Substitutions in a minibinder against a DUF4198 domain-containing protein

The target, a DUF4198 domain-containing protein: MGAVRVIKAPNESKPKVLETRLWAGKINDFAHYSCMMRFLWWLIAVLTAVPSAQAQWNIFAENLPPAGSWATYAIGRTDLNPPEQPSEIKLSVAEAGNVNGQPYVWLTVEPVRWLGSSNKAPLHFLVPKDIDRERASKLLQTSAEIVFSDPVKGSWYMLPEDVASLSQTAGYSTESSLVAEKIPKEKVKLGGKTYSCYRLKMDSVTVIDPPFVNKQTITMQGTVWRDDSTPFGVVQVKWIEQTIKGDKANGKQEKIIYLLNHGFDKTPATPFERGERYTIFRLLFNR

The starting binder: DEEEAAMAVVEAILAVHKAKKSGDPDDREEAERALRRAEEYDFDDDTRDIAEVRQESMRPILRS

Here is the predicted structure of the unmutated complex.
């Protein structure tokens, strides 16, 4: 025995011990609801930032420009009445050095919003310099490190094993494809510039199936216009996005991203704060 | 180590969810085994209290 299952000292009546255990059970019941819901809520919040980042940014990561390159894009919805002012995002590439003897770069997207972040937080992906379409389609898994850098609210990072454990816990998966359309290049005029673009059909399905919360499926279907003379190759993206929660499909949203400006900056990138490692242990135990 | 212990708790959470969703007695038995495996880890006092609250919260779900 004893203390074993029972528990228990041999005496059949242990009212103080049993009473203590029952009281602790009642306290645990009250703490249980709050603790489990907090875990699930943070899990969902992290996962909504992660799938959004992967689904939107994969197409920009296929063929990275030299370090120092940057581009700005407008992002918005085309289905609102009255029209919404589009927001601006910036993508940039910076030197990072080698990981296991292979050259890597930092791909930065700013701003990106995640739960608890400020409105101007950058997201950094440490990726192979020679990344290709297949590895870019799995940007989160391909990254050797992902840094959520928020100078106001605090920074944190994930390693590949952290991405894997969080994805497993959340039932996260994504499938995507980019298929070139068999049509001639077309001219796309934006802001007084003309781009010679080829088109790809984009399809993406992301599933988030965490415990005790309804499954969420996000689909994206659309078109990518590419001109390889631009730093990231992407000139315009138009897609229809739909979220399915449980058996209910929400209304479809029509979204657009389009190139505003691009350039090159030889000045070394400003260092960013890496923060502390975010693990599944920290998520579970708020430690 | 800490990650191994955390993943044992995660596996228990996932097993309980599967058992509730399926209603299958085999899944319920696996969930109980996963909970016992997670209980074998020796956490510090503060972490252990949180782990026990979460593990004890899952047992009623298995029986409902």
């Amino acid at each position: 025995m004893g203390a074993v299952r029972v528990i228990k000292a041999p005496n059949e009546s242990k009212p103080k011990v049993l009473e203590t255990r029952l009281w602790a059970g009642k306290i645990n019941d009250f703490a249980h609801y709050s603790c489990m819901m907090r875990f699930l809520w943070w899990l969902i919040a992290v996962l909504t930032a992660v799938p959004s980042a992967q689904a939107q940014w994969n197409i920009f990561a296929e063929n990275l420009p030299p370090a120092g390159s940057w581009a700005t894009y407008a992002i918005g919805r085309t289905d609102l009445n009255p029209p919404e002012q589009p927001s601006e995002i910036k993508l940039s590439v910076a030197e990072a050095g080698n990981v296991n003897g292979q050259p890597y770069v930092w791909l930065t997207v700013e701003p990106v919003r995640w739960l608890g972040s400020s409105n101007k937080a950058p997201l950094h992906f440490l990726v192979p310099k020679d990344i290709d379409r297949e590895r870019a389609s799995k940007l989160l898994q391909t990254s050797a490190e992902i840094v959520f850098s928020d100078p106001v609210k605090g920074s944190w990072y994930m390693l590949p094993e952290d991405v894997a454990s969080l994805s497993q816990t959340a039932g996260y998966s994504t499938e995507s494809s980019l298929v070139a359309e068999k049509i001639p290049k077309e001219k796309v005029k934006l802001g007084g510039k003309t781009y010679s673009c080829y088109r790809l059909k984009m399809d993406s399905v992301t599933v988030i199936d965490p415990p005790f919360v309804n499954k969420q499926t996000i689909t994206m279907q659309g078109t990518v216009w590419r001109d390889d003379s631009t730093p990231f190759g992407v000139v315009q993206v138009k897609w229809i996005e739909q979220t399915i929660k449980g058996d209910k499909a929400n209304g479809k949203q029509e979204k657009i991203i389009y190139l505003l400006n691009h350039g090159f900056d030889k000045t070394p990138a400003t260092p960013f704060e890496r923060g502390e490692r975010y693990t599944i242990f920290r998520l579970l135990f708020n430690r | 180590d800490e990650e191994e212990a955390a993943m044992a708790v995660v596996e228990a959470i996932l097993a309980v969810h599967k058992a509730k969703k399926s209603g299958d007695p085999d899944d319920r038995e696996e969930a109980e085994r996963a909970l016992r495996r997670a209980e074998e880890y020796d956490f510090d006092d503060d972490t252990r209290d949180i782990a026990e609250v979460r593990q004890e919260s899952m047992r009623p779900i298995l029986r409902s």

Every structure and effect reported here is a computed prediction, not a measurement.

1. The first parent, or design to beat, is the starting binder, which has no reliable placement on the target and so no assignable contacts. If we make M7E/V10A/H17N in helix 1, do we lose predicted affinity? Result: Yes, it falls. The mutant cannot be placed reliably either, so contacts offer no explanation, and no single substitution can be blamed.

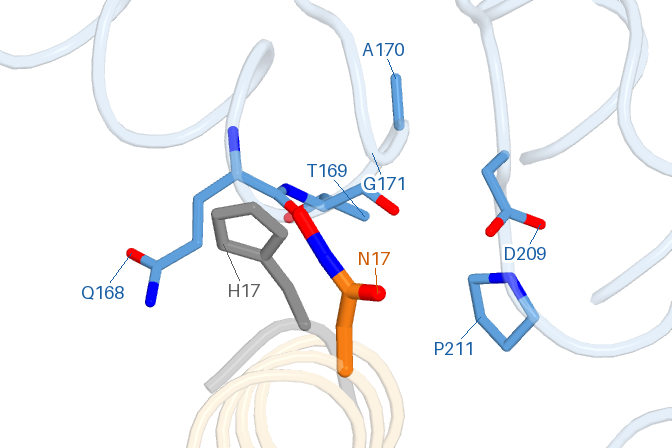
H17N near target T169, D209 and P211, with the parent overlaid on the mutant's pose, the old side chain gray, the new one orange and target residues blue. Throughout, dashed lines are the polar contacts of just the one model drawn; the text counts only contacts that most of the models share.

2. Binder H17 still has no defined partners. Would H17S be expected to bind better or worse than the parent? Result: Better, and it becomes the parent. The binder now takes a definite position, with S17 against target P211 and F212 and hydrogen bonded to the F212 backbone. A small hydroxyl side chain probably lets helix 1 approach this target loop more closely than a histidine ring allows.

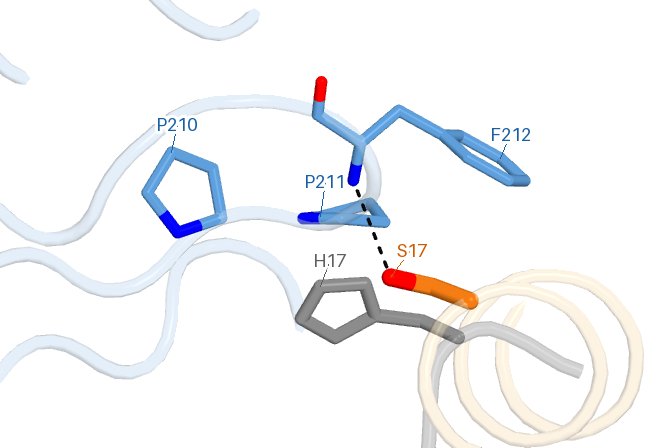
H17S beside target P210, P211 and F212.

3. Binder I50, in helix 3, rests against target F285. Were the binder to carry I50T, how would it fare? Result: Likely worse than the parent. T50 still meets F285, but the binder shifts, separating its M7 from target Q168 and its S57 from target H32. The smaller, more polar threonine may be a poorer partner for the aromatic ring.

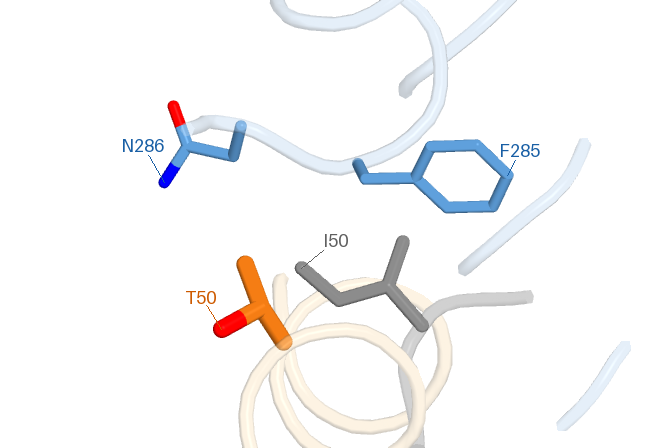
I50T near target F285 and N286, with the parent overlaid on the mutant's pose.

4. Binder A6, in helix 1, sits against target I280 and F281. After A6L, does predicted binding go down? Result: Yes, sharply. The mutant has no dependable position on the target. Alanine probably fills a tight space against this target helix, where leucine's extra bulk would force the surfaces apart.

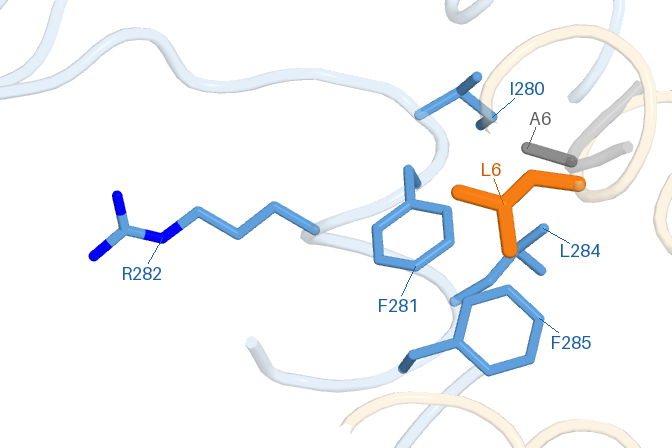
A6L near target I280, F281 and L284, with the mutant overlaid on the parent's pose.

5. Binder D46, in helix 3, only grazes target R287. Is the computed effect of D46P on affinity positive, negative or null? Result: Strongly negative. No clear binding arrangement remains. Losing so slight a contact hardly explains this, though proline restricts the backbone and lacks an amide hydrogen, so it may distort the beginning of the helix. Removing a negative charge near the arginine could also matter.

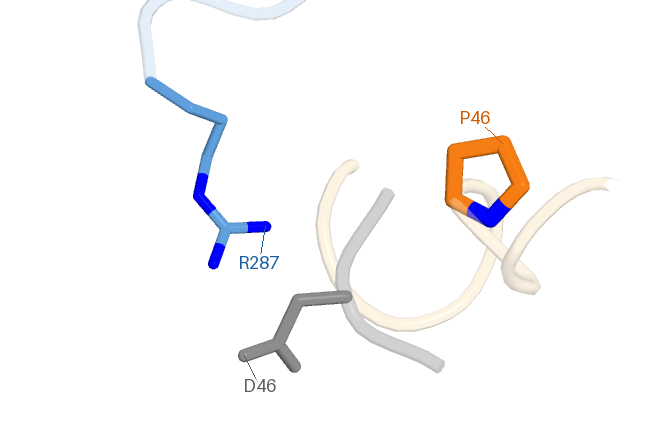
D46P near target R287, with the mutant overlaid on the parent's pose.

6. Binder E3, in helix 1, lies close to another negative charge, target D162. If we make E3K, do we lose predicted affinity? Result: Yes, a great deal. The binder's placement becomes uncertain, although reversing the charge might have been expected to relieve repulsion. The parent's contacts do not explain the loss; one possibility is that nearby target R277 disfavors a lysine.

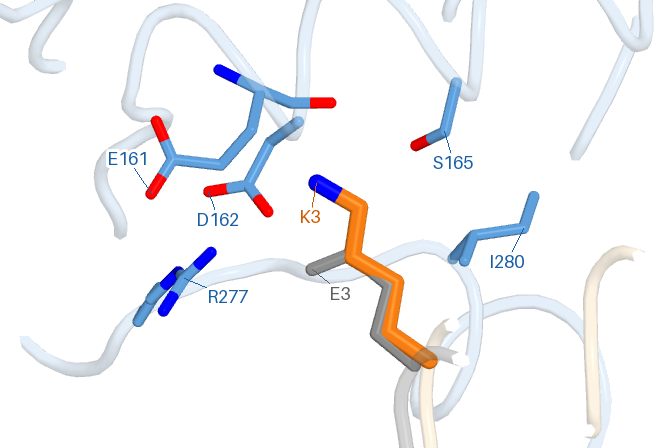
E3K near target E161, D162 and R277, with the mutant overlaid on the parent's pose.

7. Binder E2, near the start of helix 1, leans on target F281. Would E2L be expected to bind better or worse than the parent? Result: Worse. The mutant cannot be positioned with confidence. Leucine ordinarily suits an aromatic neighbor, so this contact does not account for the decline.

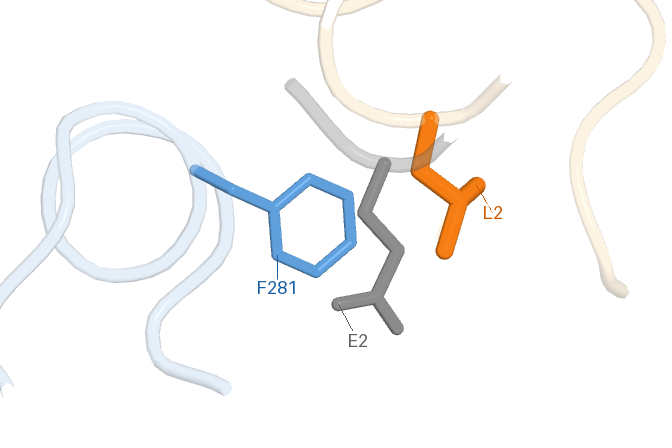
E2L beside target F281.

8. Binder V10, in helix 1, touches target T169, I280 and L284, and binder F43, in a loop, touches target F285. Binder R54, in helix 3, meets target C35 and hydrogen bonds to the L284 backbone. How would a binder carrying V10A/F43A/R54L fare? Result: Likely far worse than the parent. No trustworthy complex emerges. The alanines remove hydrophobic bulk and leucine's side chain cannot hydrogen bond, all plausible costs, but their shares cannot be separated.

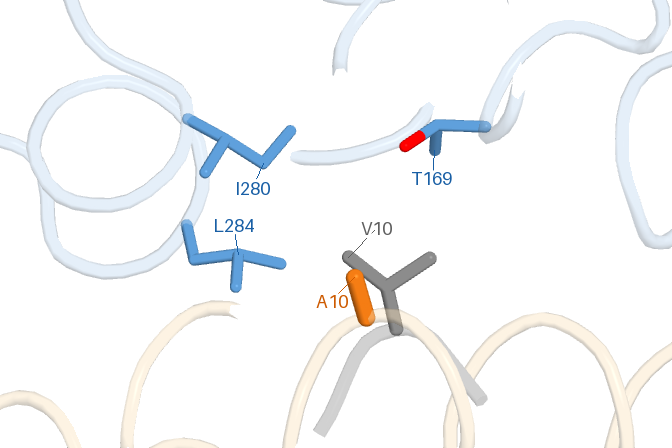
V10A near target T169, I280 and L284, with the mutant overlaid on the parent's pose.

9. The parent still has E3 near the like charge of target D162. After E3G, does modelled binding go down? Result: No, it stays about level, and the parent is retained. G3 makes no lasting target contact. Binder D46 gains a salt bridge to target R287, while binder T47 loses its hydrogen bond to that arginine and binder M7 leaves target Q168. These changes may offset each other. Glutamate seems dispensable here, suggesting that E3K suffers from adding lysine.

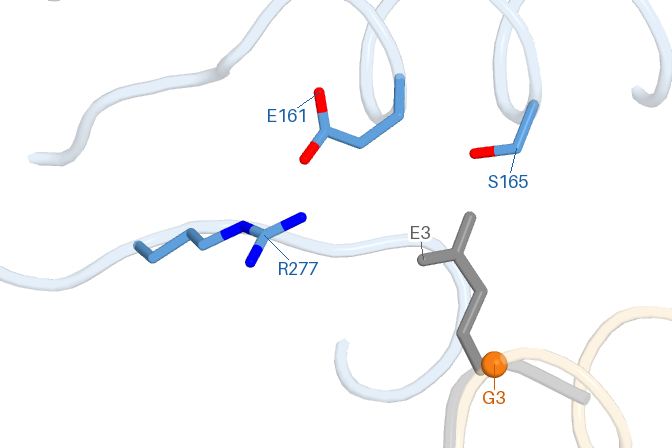
E3G near target E161, S165 and R277.

10. Binder M7, in helix 1, lies across target S165, Q168 and I280. Is the predicted effect of M7E alone on affinity positive, negative or null? Result: Negative, by a wide margin. The binder has no settled placement. Methionine's flexible, uncharged chain probably suits this partly hydrophobic surface, whereas glutamate would bring a charge that is costly to bury.

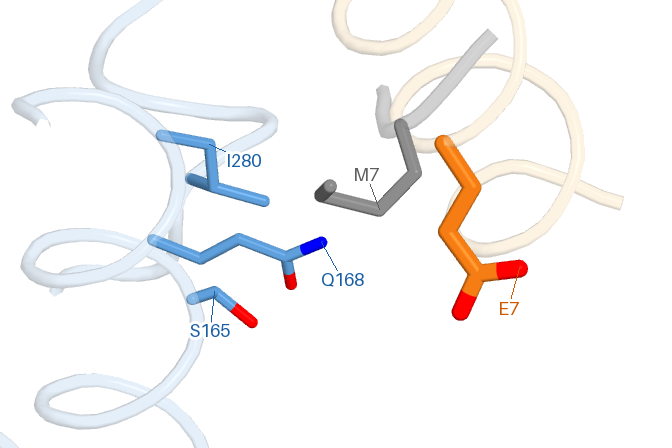
M7E near target S165, Q168 and I280.

11. Binder R54 touches target C35 and hydrogen bonds to the backbone of target L284. If we make R54Y, do we lose predicted affinity? Result: No, we gain it, and R54Y joins H17S in the parent. Y54 hydrogen bonds to the backbones of target C35 and L284 and nestles among C35, M36, F39, L284 and F285. Binder E3 also gains a hydrogen bond to target S165, and binder I13 reaches target M36 and F212. Tyrosine probably helps by filling a hydrophobic pocket while still offering a polar group to the backbone.

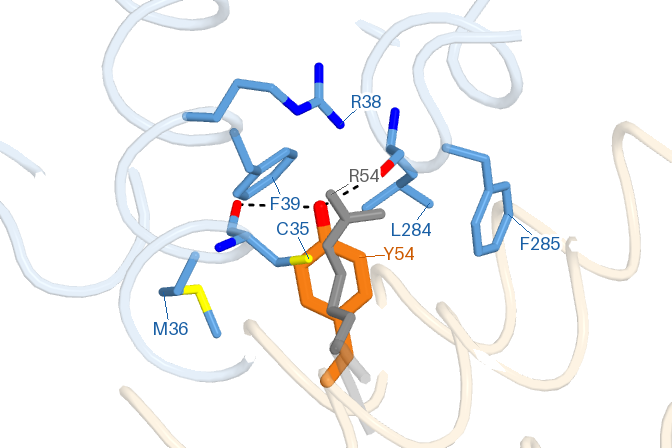
R54Y among target C35, M36, F39, L284 and F285.

12. In helix 3, binder D46 brushes target R287, binder T47 hydrogen bonds to that arginine and touches target F281 and F285, and binder V53 meets target H32 and C35. Would D46E/T47S/V53E be expected to bind better or worse than the parent? Result: Better, and all three substitutions are carried forward. E46 lies against R287 in a salt bridge, and S47 keeps the hydrogen bond and the F285 contact. E53 touches target Y33 and C35 and hydrogen bonds to the S34 and C35 backbones. Elsewhere, binder K20 pairs with target D29 and binder S57 and I61 reach target F30, while binder Y54 leaves F285. The glutamates' reach may improve polar pairing, but no substitution can be credited individually.

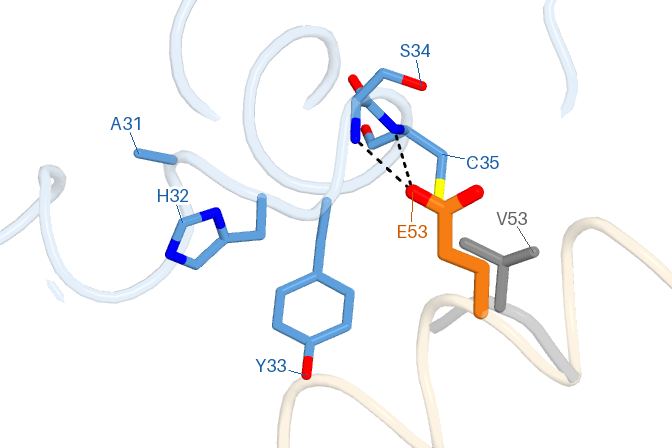
V53E beside target H32, Y33, S34 and C35.

13. Binder Y41, in a loop, has no consistent target partner, while in helix 3, I50 touches target C35 and F285 and M58 touches target M36. Were the binder to carry Y41Q/I50T/M58L, how would it fare? Result: Likely worse than the parent. Q41 remains without a steady partner, T50 keeps the same neighbors, and L58 adds target F212, but binder A6 loses target I280. I50T is a suspect because it is unfavorable alone in an earlier parent, though the other substitutions may contribute.

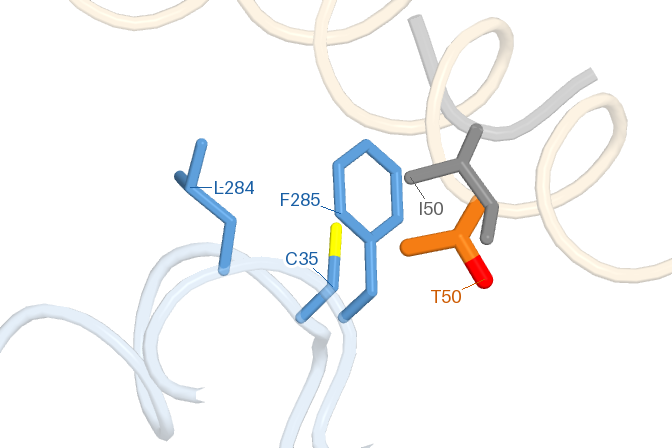
I50T near target C35, L284 and F285.

14. Binder E2 still rests on target F281 in the current parent. After E2L in this setting, does predicted binding go down? Result: Yes, it does. This time the binder keeps a defined position and L2 touches F281, so the contacts again leave the loss unexplained. Glutamate may help the binder itself, since negative charge tends to stabilize a helix's amino end.

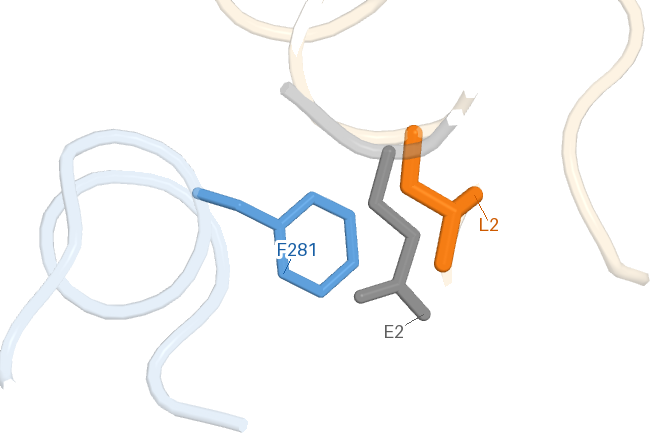
E2L next to target F281.

The best design is mutant 12, which carries H17S/D46E/T47S/V53E/R54Y and is predicted to bind far better than the start, with a confidently modelled interface: DEEEAAMAVVEAILAVSKAKKSGDPDDREEAERALRRAEEYDFDDESRDIAEEYQESMRPILRS

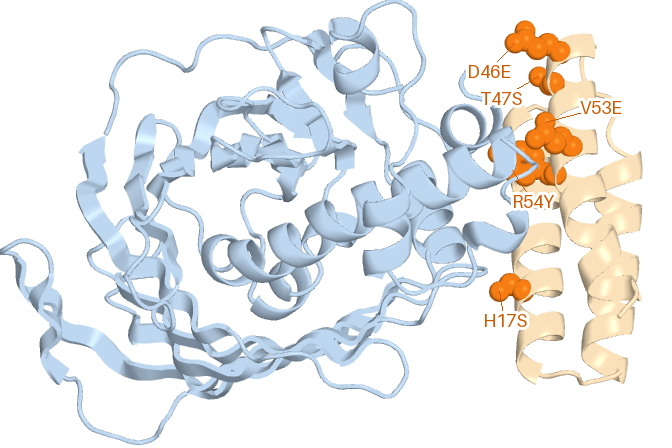
The final complex, with the target pale blue, the binder pale orange and side chains that differ from the start shown as orange spheres.

What does this target want from a binder? Along binder helix 1, the predictions favor a small alanine at 6 against target I280 and F281, methionine at 7, and serine at 17 to hydrogen bond with the target F212 backbone. Binder V10 and I13 supply hydrophobic contact between them, and binder K20 and K21 form salt bridges with target D29 and D209.

Along helix 3, they favor isoleucine at 50 against target F285 and tyrosine at 54, combining aromatic packing with hydrogen bonds to the target backbone. Binder E46, S47 and E53 are favored as a set, engaging target R287 and the S34 and C35 backbones. On the binder, the predictions disfavor leucine at 2 or 6, lysine at 3, glutamate at 7, proline at 46, threonine at 50, and trimming positions 10, 43 and 54 together.